# Fitting a minibinder to prefoldin subunit beta

A phenylalanine lay exposed on a helix of the target, prefoldin subunit beta, with a histidine and two arginines further along. An 86-residue minibinder was modelled against this helix and its neighbour. Every structure and every verdict on binding here came from computation, and none was measured.

Target sequence: MDNPNTQDIQALVQELQLARNQIQTVSTQINEISLTLESLSKQDKNRPVFRAVGNLLLEVDDRDELVNELSTSKETFESHLQRMVERENELRSQYDSVVSSME

Starting binder: MSEEERRLRRLLEEYERLSRELRELAEELGEEAGDEKAYENIMDAADFYDEMIEPVLGNPDKVAQVVSLVRQVIEVAKSKLERARQ

Modelled complex:
Amino acid sequence: MDNPNTQDIQALVQELQLARNQIQTVSTQINEISLTLESLSKQDKNRPVFRAVGNLLLEVDDRDELVNELSTSKETFESHLQRMVERENELRSQYDSVVSSME
Amino acid sequence: MSEEERRLRRLLEEYERLSRELRELAEELGEEAGDEKAYENIMDAADFYDEMIEPVLGNPDKVAQVVSLVRQVIEVAKSKLERARQ
Repeated sequence: MDNPNTQDIQALVQELQLARNQIQTVSTQINEISLTLESLSKQDKNRPVFRAVGNLLLEVDDRDELVNELSTSKETFESHLQRMVERENELRSQYDSVVSSME
Repeated sequence: MSEEERRLRRLLEEYERLSRELRELAEELGEEAGDEKAYENIMDAADFYDEMIEPVLGNPDKVAQVVSLVRQVIEVAKSKLERARQ
């Protein structure tokens, strides 16, 4: 049976790992949206743009609307990323506090 | 139906099941354990996962990444609830 301090540390490590996994996943998606927006800005306006829906490729009717949607998603993800980083910092501070109290 | 389509459908069904379970755990944490902060954090995460999965619905690998995150949050939520019941 683990003592209370060991259980508190294990819970914090679990939450820290979760926070880091969330940050990594969201950061990757933000980078992919950024690359997509860059590609859209460089593409010849006369060439069609397609998006994947399952295993179908569907032509995008309104390219400007797609750019706006991606930009909005990117802003939303960046806002959540900032909160995730703040939470990781809080968890790290709690972890340091618990470890210090055991000394 | 292709193998990829079957995998994507299974992952989306799993996501829906896990998203529902996560929200139920959050409600139990708020109601039974009195942990309002855990309730708020988990419900915010659940809402955000719905936003994360929308642009990647056609990509099984990306859907699987979101499913993995939801599973990890569920583990944390269950651990918090179990500790509160002790």

The binder's second helix covered that phenylalanine, target F77, while its third ran along the target from D8 to E32. Each round altered the template, meaning the best design so far, and substitutions were carried forward only when predicted binding improved.

## Round 1

The binder received E to M at position 51, in helix 2, and V to I at position 76, in helix 3. E51 had grazed target T76, F77 and H80, while V76 had rested on target Q14, E15 and L18. This binder was predicted to bind less avidly than the template.

M51 settled against target T76, and I76 kept the valine's partners. These contacts did not explain the decline.

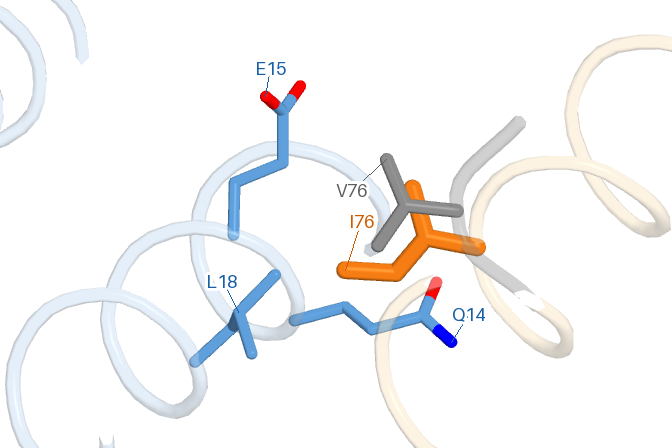
V to I at binder position 76 beside target Q14, E15 and L18, with the old side chain gray, the new one orange and target residues blue. Each close-up shows one of several predicted models, with close polar atoms joined by dashes; the text follows the consensus of the predictions, so the two can differ.

## Round 2

Helix 2 took Y to N at position 49 and V to Q at position 56. Y49 had hydrogen-bonded to target Q22, whereas V56 had no lasting partner. The pair appeared to have little effect on computed binding.

Neither new side chain held onto the target, suggesting that the tyrosine's hydrogen bond was dispensable.

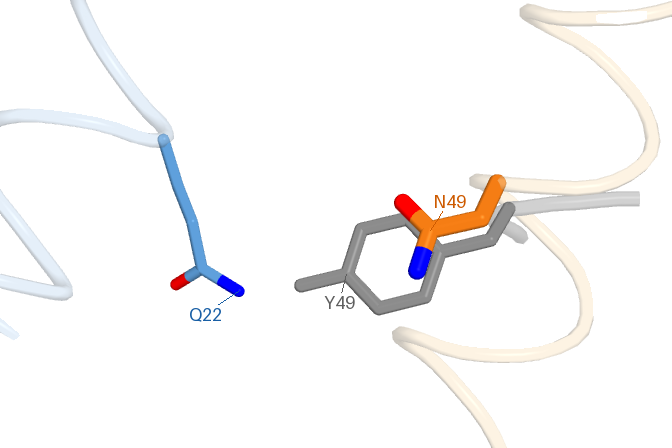
Y to N at binder position 49, with target Q22.

## Round 3

A to D at position 45 was combined with E to F at position 51, both in helix 2. A45 had made no stable contact, and E51 had skimmed target T76, F77 and H80. Swapped into the template, the pair greatly boosted predicted binding and was carried forward.

D45 hydrogen-bonded to target Q22 and H80 and formed a salt bridge with target R87. F51 lay against target S73, T76 and F77. An acid beside a basic patch and a ring beside another ring were both plausible gains, but this round could not separate them.

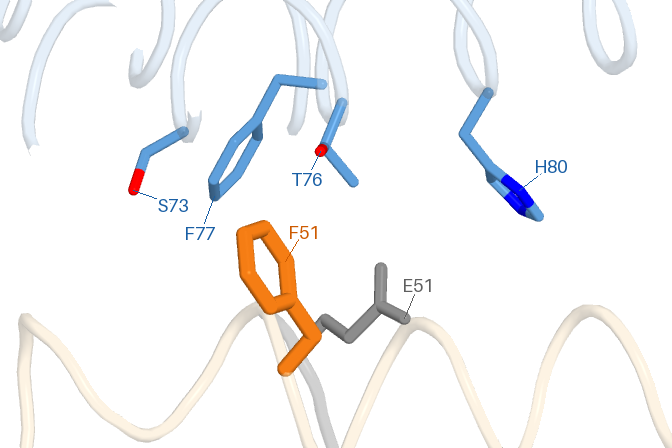
E to F at binder position 51, with target S73, T76, F77 and H80.

## Round 4

Next came E to M at position 5, in helix 1, and K to A at position 80, in helix 3. E5 had brushed target N55, and K80 had formed a salt bridge with target E15. Together they were a neutral change for modelled binding.

M5 only grazed the target loop from V53 to N55, although binder G58 gained a backbone hydrogen bond to target G54. A80 lost the salt bridge, which was perhaps worth little or offset by that bond.

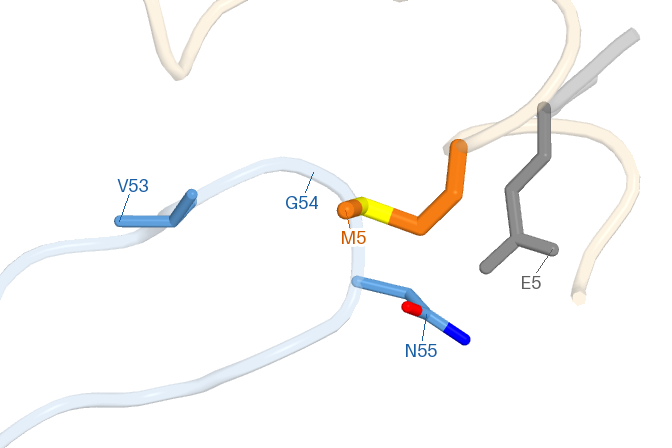
E to M at binder position 5, with target V53, G54 and N55.

## Round 5

This round paired D to S at position 45 with F to W at position 51. D45 had engaged target Q22, H80 and R87, and F51 had covered target S73, T76 and F77. The substitutions left predicted affinity far lower.

S45 hardly reached target Q22, while W51 kept the same neighbours. Lost polar bonds, an awkwardly large ring or both could have been responsible.

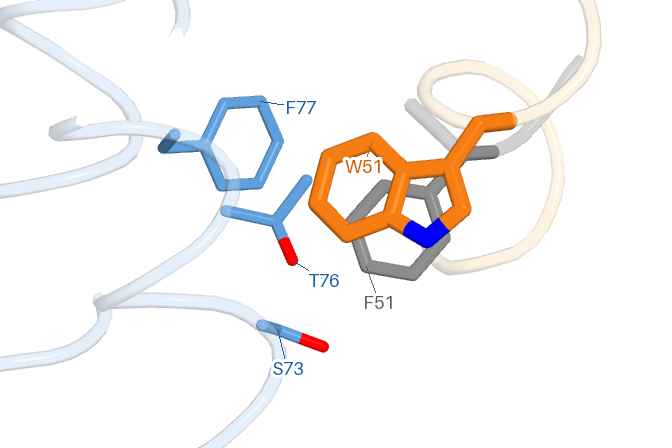
F to W at binder position 51, with target S73, T76 and F77.

## Round 6

M to N at position 52 replaced a helix 2 residue that had leaned on target Q29 and F77. Relative to the template, it did essentially nothing to predicted binding.

N52 still met target F77, and binder D44 gained contact with target R83 as several nearby contacts lapsed. A long nonpolar side chain seemed optional here.

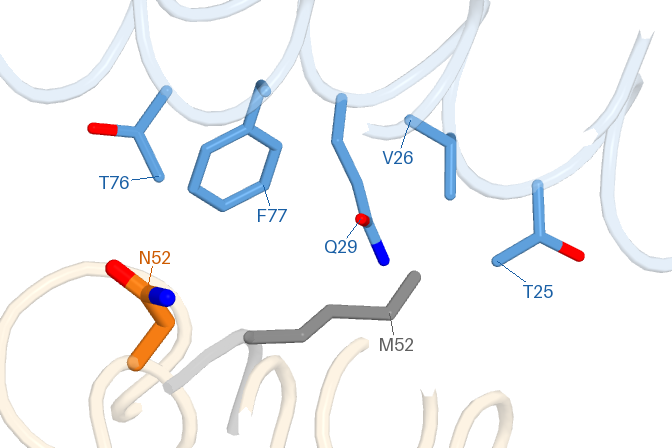
M to N at binder position 52, with target V26, Q29 and F77.

## Round 7

D to M at position 45 removed the acid that had bonded to target Q22, H80 and R87. The resulting binder was expected to bind about as avidly as the template.

M45 merely brushed target Q22, so the contacts did not explain this tolerance. Methionine's good fit in helices may have compensated for the missing bonds.

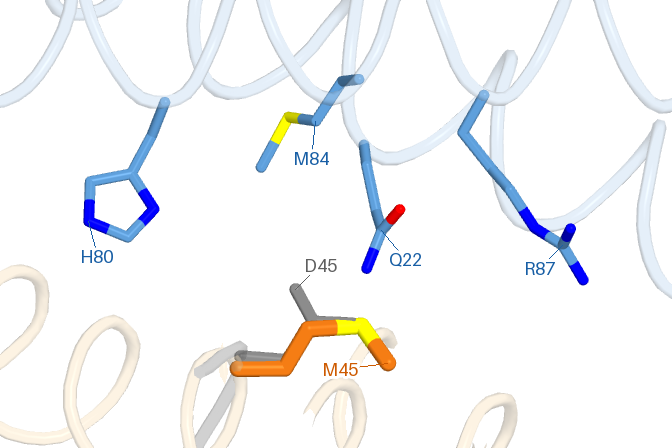
D to M at binder position 45, with target Q22, H80, M84 and R87.

## Round 8

D to S at position 45 was tried alone, again replacing the partner of target Q22, H80 and R87. It appeared to impair computed binding.

S45 only grazed target Q22 and H80. Since methionine had lost the same bonds harmlessly, serine's small size or weaker helix preference probably mattered too. The drop was smaller than in round 5, implying that W51 had carried a cost of its own there.

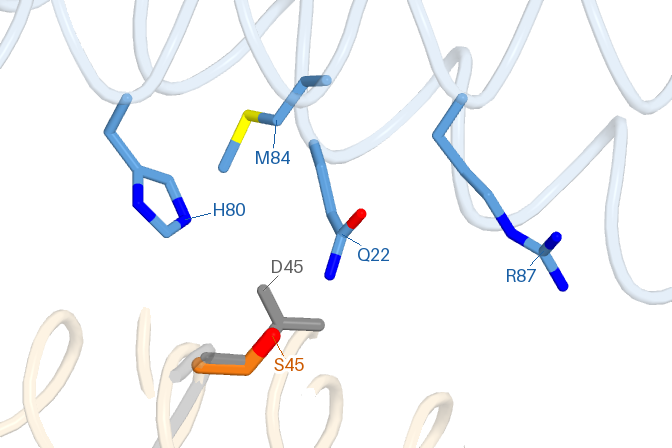
D to S at binder position 45, with target Q22, H80, M84 and R87.

## Round 9

In helix 3, Q to R at position 72 changed a residue that had hydrogen-bonded to target N21. Placed in the template, it did not appreciably alter predicted binding.

R72 made only glancing contact with target Q17, L18 and N21, none of which offered an opposite charge. The original hydrogen bond apparently contributed little.

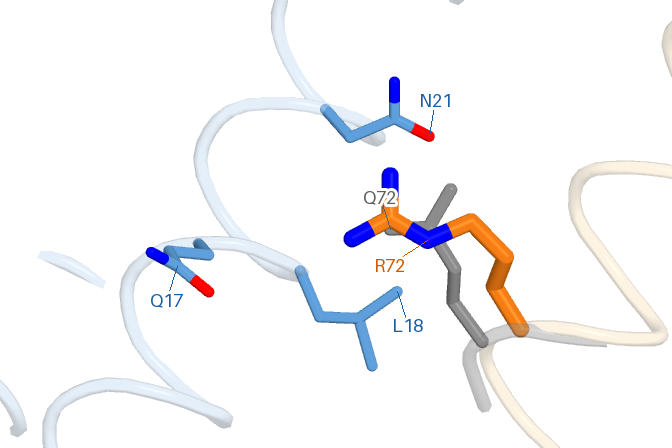
Q to R at binder position 72, with target Q17, L18 and N21.

## Round 10

V to N at position 76 put a polar group where valine had touched target Q14, E15 and L18. In this binder, it was a neutral change for modelled binding.

N76 retained only target L18. Close packing against the two polar neighbours therefore seemed unnecessary.

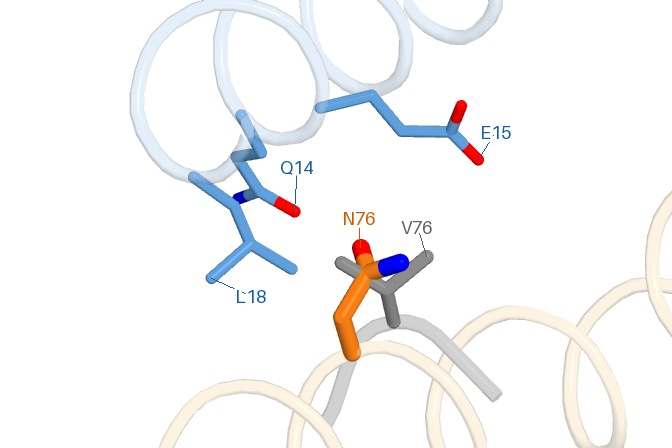
V to N at binder position 76, with target Q14, E15 and L18.

## Round 11

Helix 2 received F to Q at position 48 and M to Y at position 52. F48 had nestled among target V26, F77, H80 and M84, and M52 had met target Q29 and F77. The pair seemed to leave predicted affinity where it was.

Q48 kept only target H80, but Y52 reached target V26 and F77 and hydrogen-bonded to that histidine. One aromatic ring may have stood in for the other, so F48 was not shown to be expendable by itself.

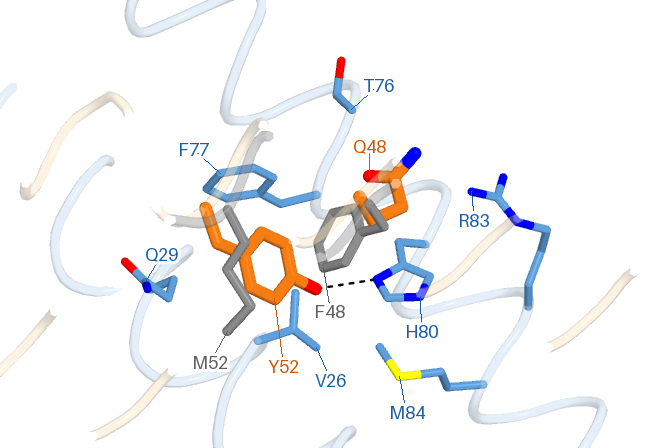
M to Y at binder position 52 and F to Q at position 48, with target V26, F77, H80 and M84.

## Round 12

Y to A at position 49 trimmed away a side chain that had hydrogen-bonded to target Q22. Its effect on computed binding was essentially nil.

A49 made no lasting contact, and binder D44 took over from D45 in bonding to target H80. As in round 2, the tyrosine looked unnecessary.

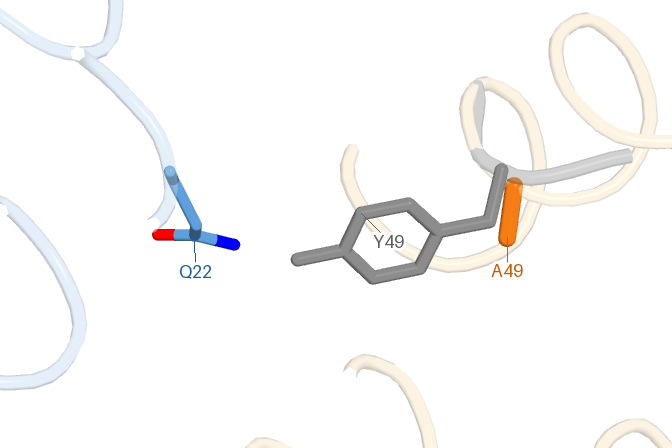
Y to A at binder position 49, with target Q22.

## Round 13

F to K at position 51 accompanied V to I at position 76. F51 had lain on target S73, T76 and F77, and V76 on target Q14, E15 and L18. This variant was predicted to bind about as avidly as the template.

K51 only skimmed target T76 and F77, while I76 preserved the valine's contacts. The ring at position 51 thus seemed inessential, at least with D45 and I76 present.

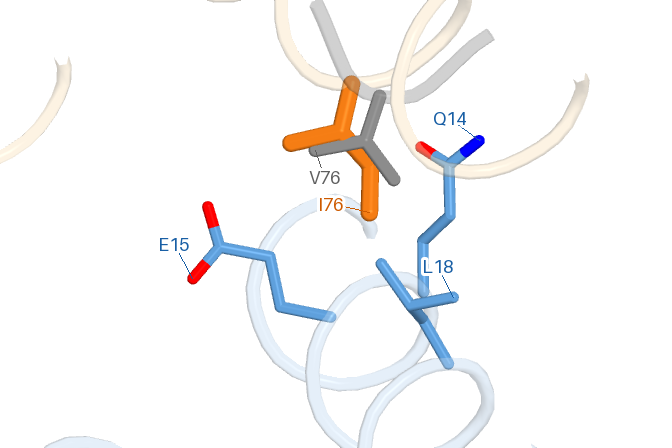
V to I at binder position 76, with target Q14, E15 and L18.

## Round 14

M to Y at position 52 was joined by L to F at position 69, in helix 3. M52 had touched target Q29 and F77, and L69 had sat against target N21, Q22 and T25. The combination appeared to impair modelled binding.

Both rings kept those partners, but hydrogen bonds vanished between binder D45 and target Q22 and between binder Q72 and target N21. Because Y52 had been tolerated in round 11, crowding by F69 was a reasonable suspicion, though it was not tested alone.

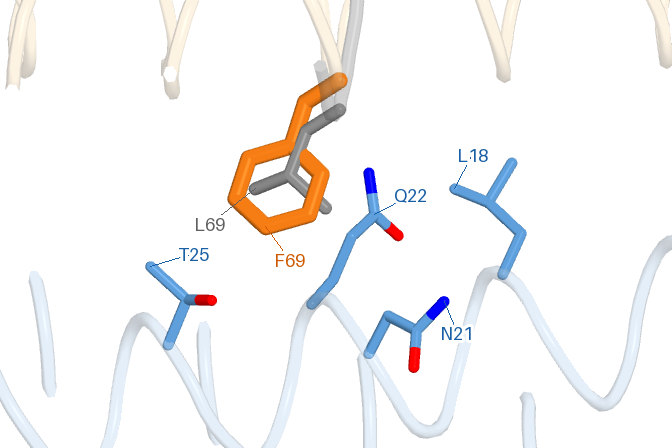
L to F at binder position 69, with target L18, N21, Q22 and T25.

## Round 15

P to F at position 55 replaced a helix 2 residue with no stable target contact. Swapped into the template, it boosted predicted binding and was carried forward.

F55 lodged among target Q29, I33, L70, S73 and F77, and binder K62 gained a hydrogen bond to target Q29. The ring probably buried a largely nonpolar patch that proline had left open. Removing proline, which lacks the backbone hydrogen used in helical bonding, may also have steadied the helix.

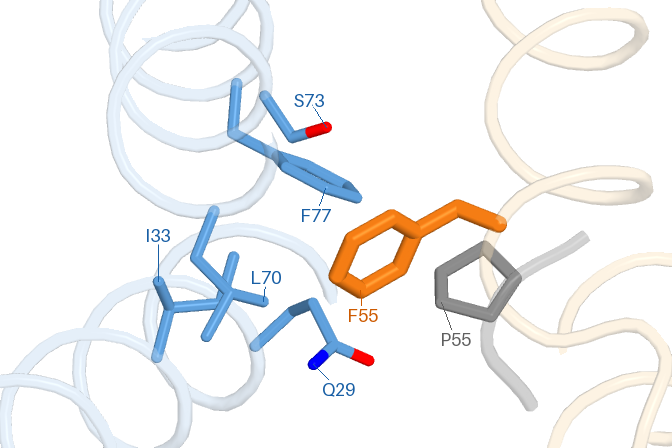
P to F at binder position 55, with target Q29, I33, L70, S73 and F77.

## Round 16

The new template received E to Q at position 4, in helix 1, and N to Q at position 41, in helix 2. E4 had grazed target N55, and N41 had rested on target R87. The pair was neutral for computed binding.

Q4 had no persistent partner, and Q41 stayed against target R87. One amide apparently served as well as the other.

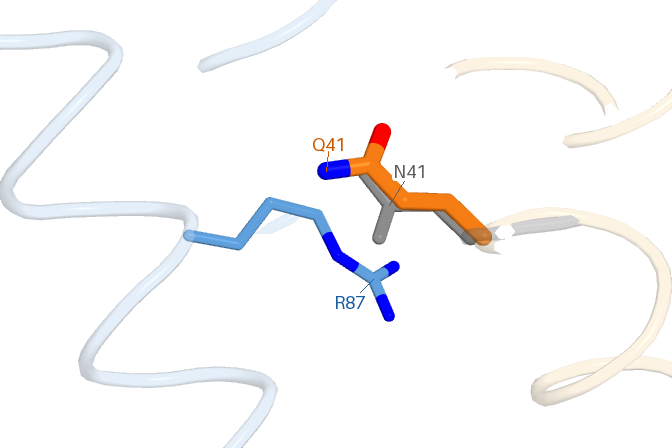
N to Q at binder position 41, with target R87.

## Round 17

N to Y at position 41 came with M to Y at position 52. The old residues had leaned on target R87 and F77, respectively. Predicted affinity seemed to remain where it was.

Y41 kept target R87 and hydrogen-bonded to target Q22, while Y52 spread over target T25, Q29 and F77. Binder D45 lost its salt bridge to target R87, so gains and losses may have cancelled.

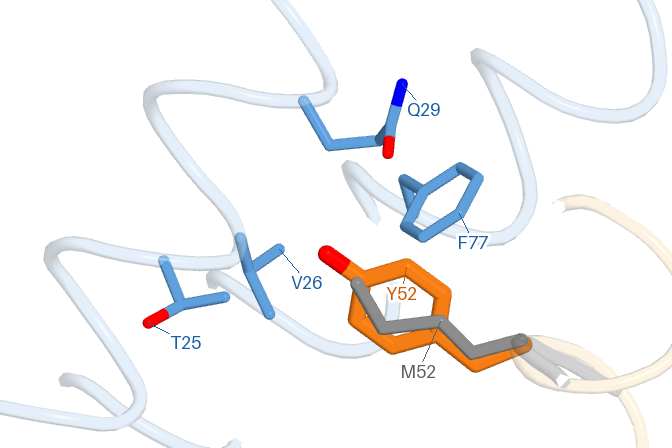
M to Y at binder position 52, with target T25, V26, Q29 and F77.

## The best design and what the target favored

The best design came from round 15 and was predicted to bind far better than the start. It carried A to D at position 45, E to F at position 51 and P to F at position 55.

Final binder: MSEEERRLRRLLEEYERLSRELRELAEELGEEAGDEKAYENIMDDADFYDFMIEFVLGNPDKVAQVVSLVRQVIEVAKSKLERARQ

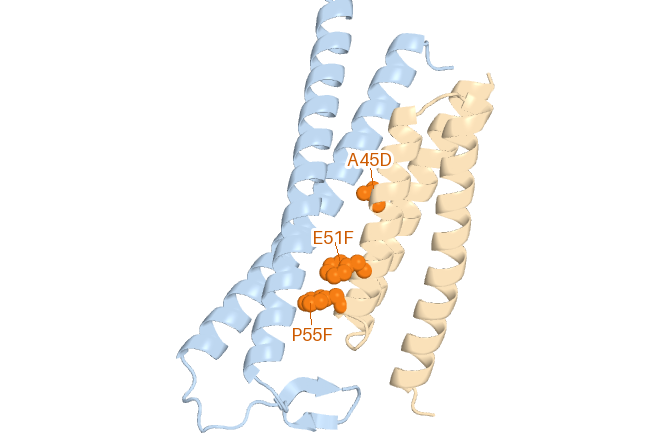
The whole final complex, with the target pale blue, the binder pale orange and side chains that differ from the start as orange spheres.

The predictions favored aromatic cover around target F77, supplied by binder positions 48, 51 and 55. Phenylalanine at 55 had the clearest support, having helped on its own. The other two rings could each be replaced within a paired substitution, that at 48 alongside a tyrosine at 52. Facing target Q22, H80 and R87, binder position 45 suited aspartate, although methionine did about as well.

Along helix 3, the favored design kept leucine at 69, valines at 73 and 76 over target L18, and basic residues at 62, 80 and 83 opposite target E32, E15 and D8. Positions 62, 73 and 83 were never varied, whereas binder positions 4, 5, 41, 49, 52, 56, 72, 76 and 80 each tolerated some change.

The predictions argued against serine at 45, especially with tryptophan at 51. They also disfavored methionine at 51 paired with isoleucine at 76, and phenylalanine at 69 paired with tyrosine at 52. Added bulk was most clearly rewarded where it reached uncovered nonpolar surface on the target.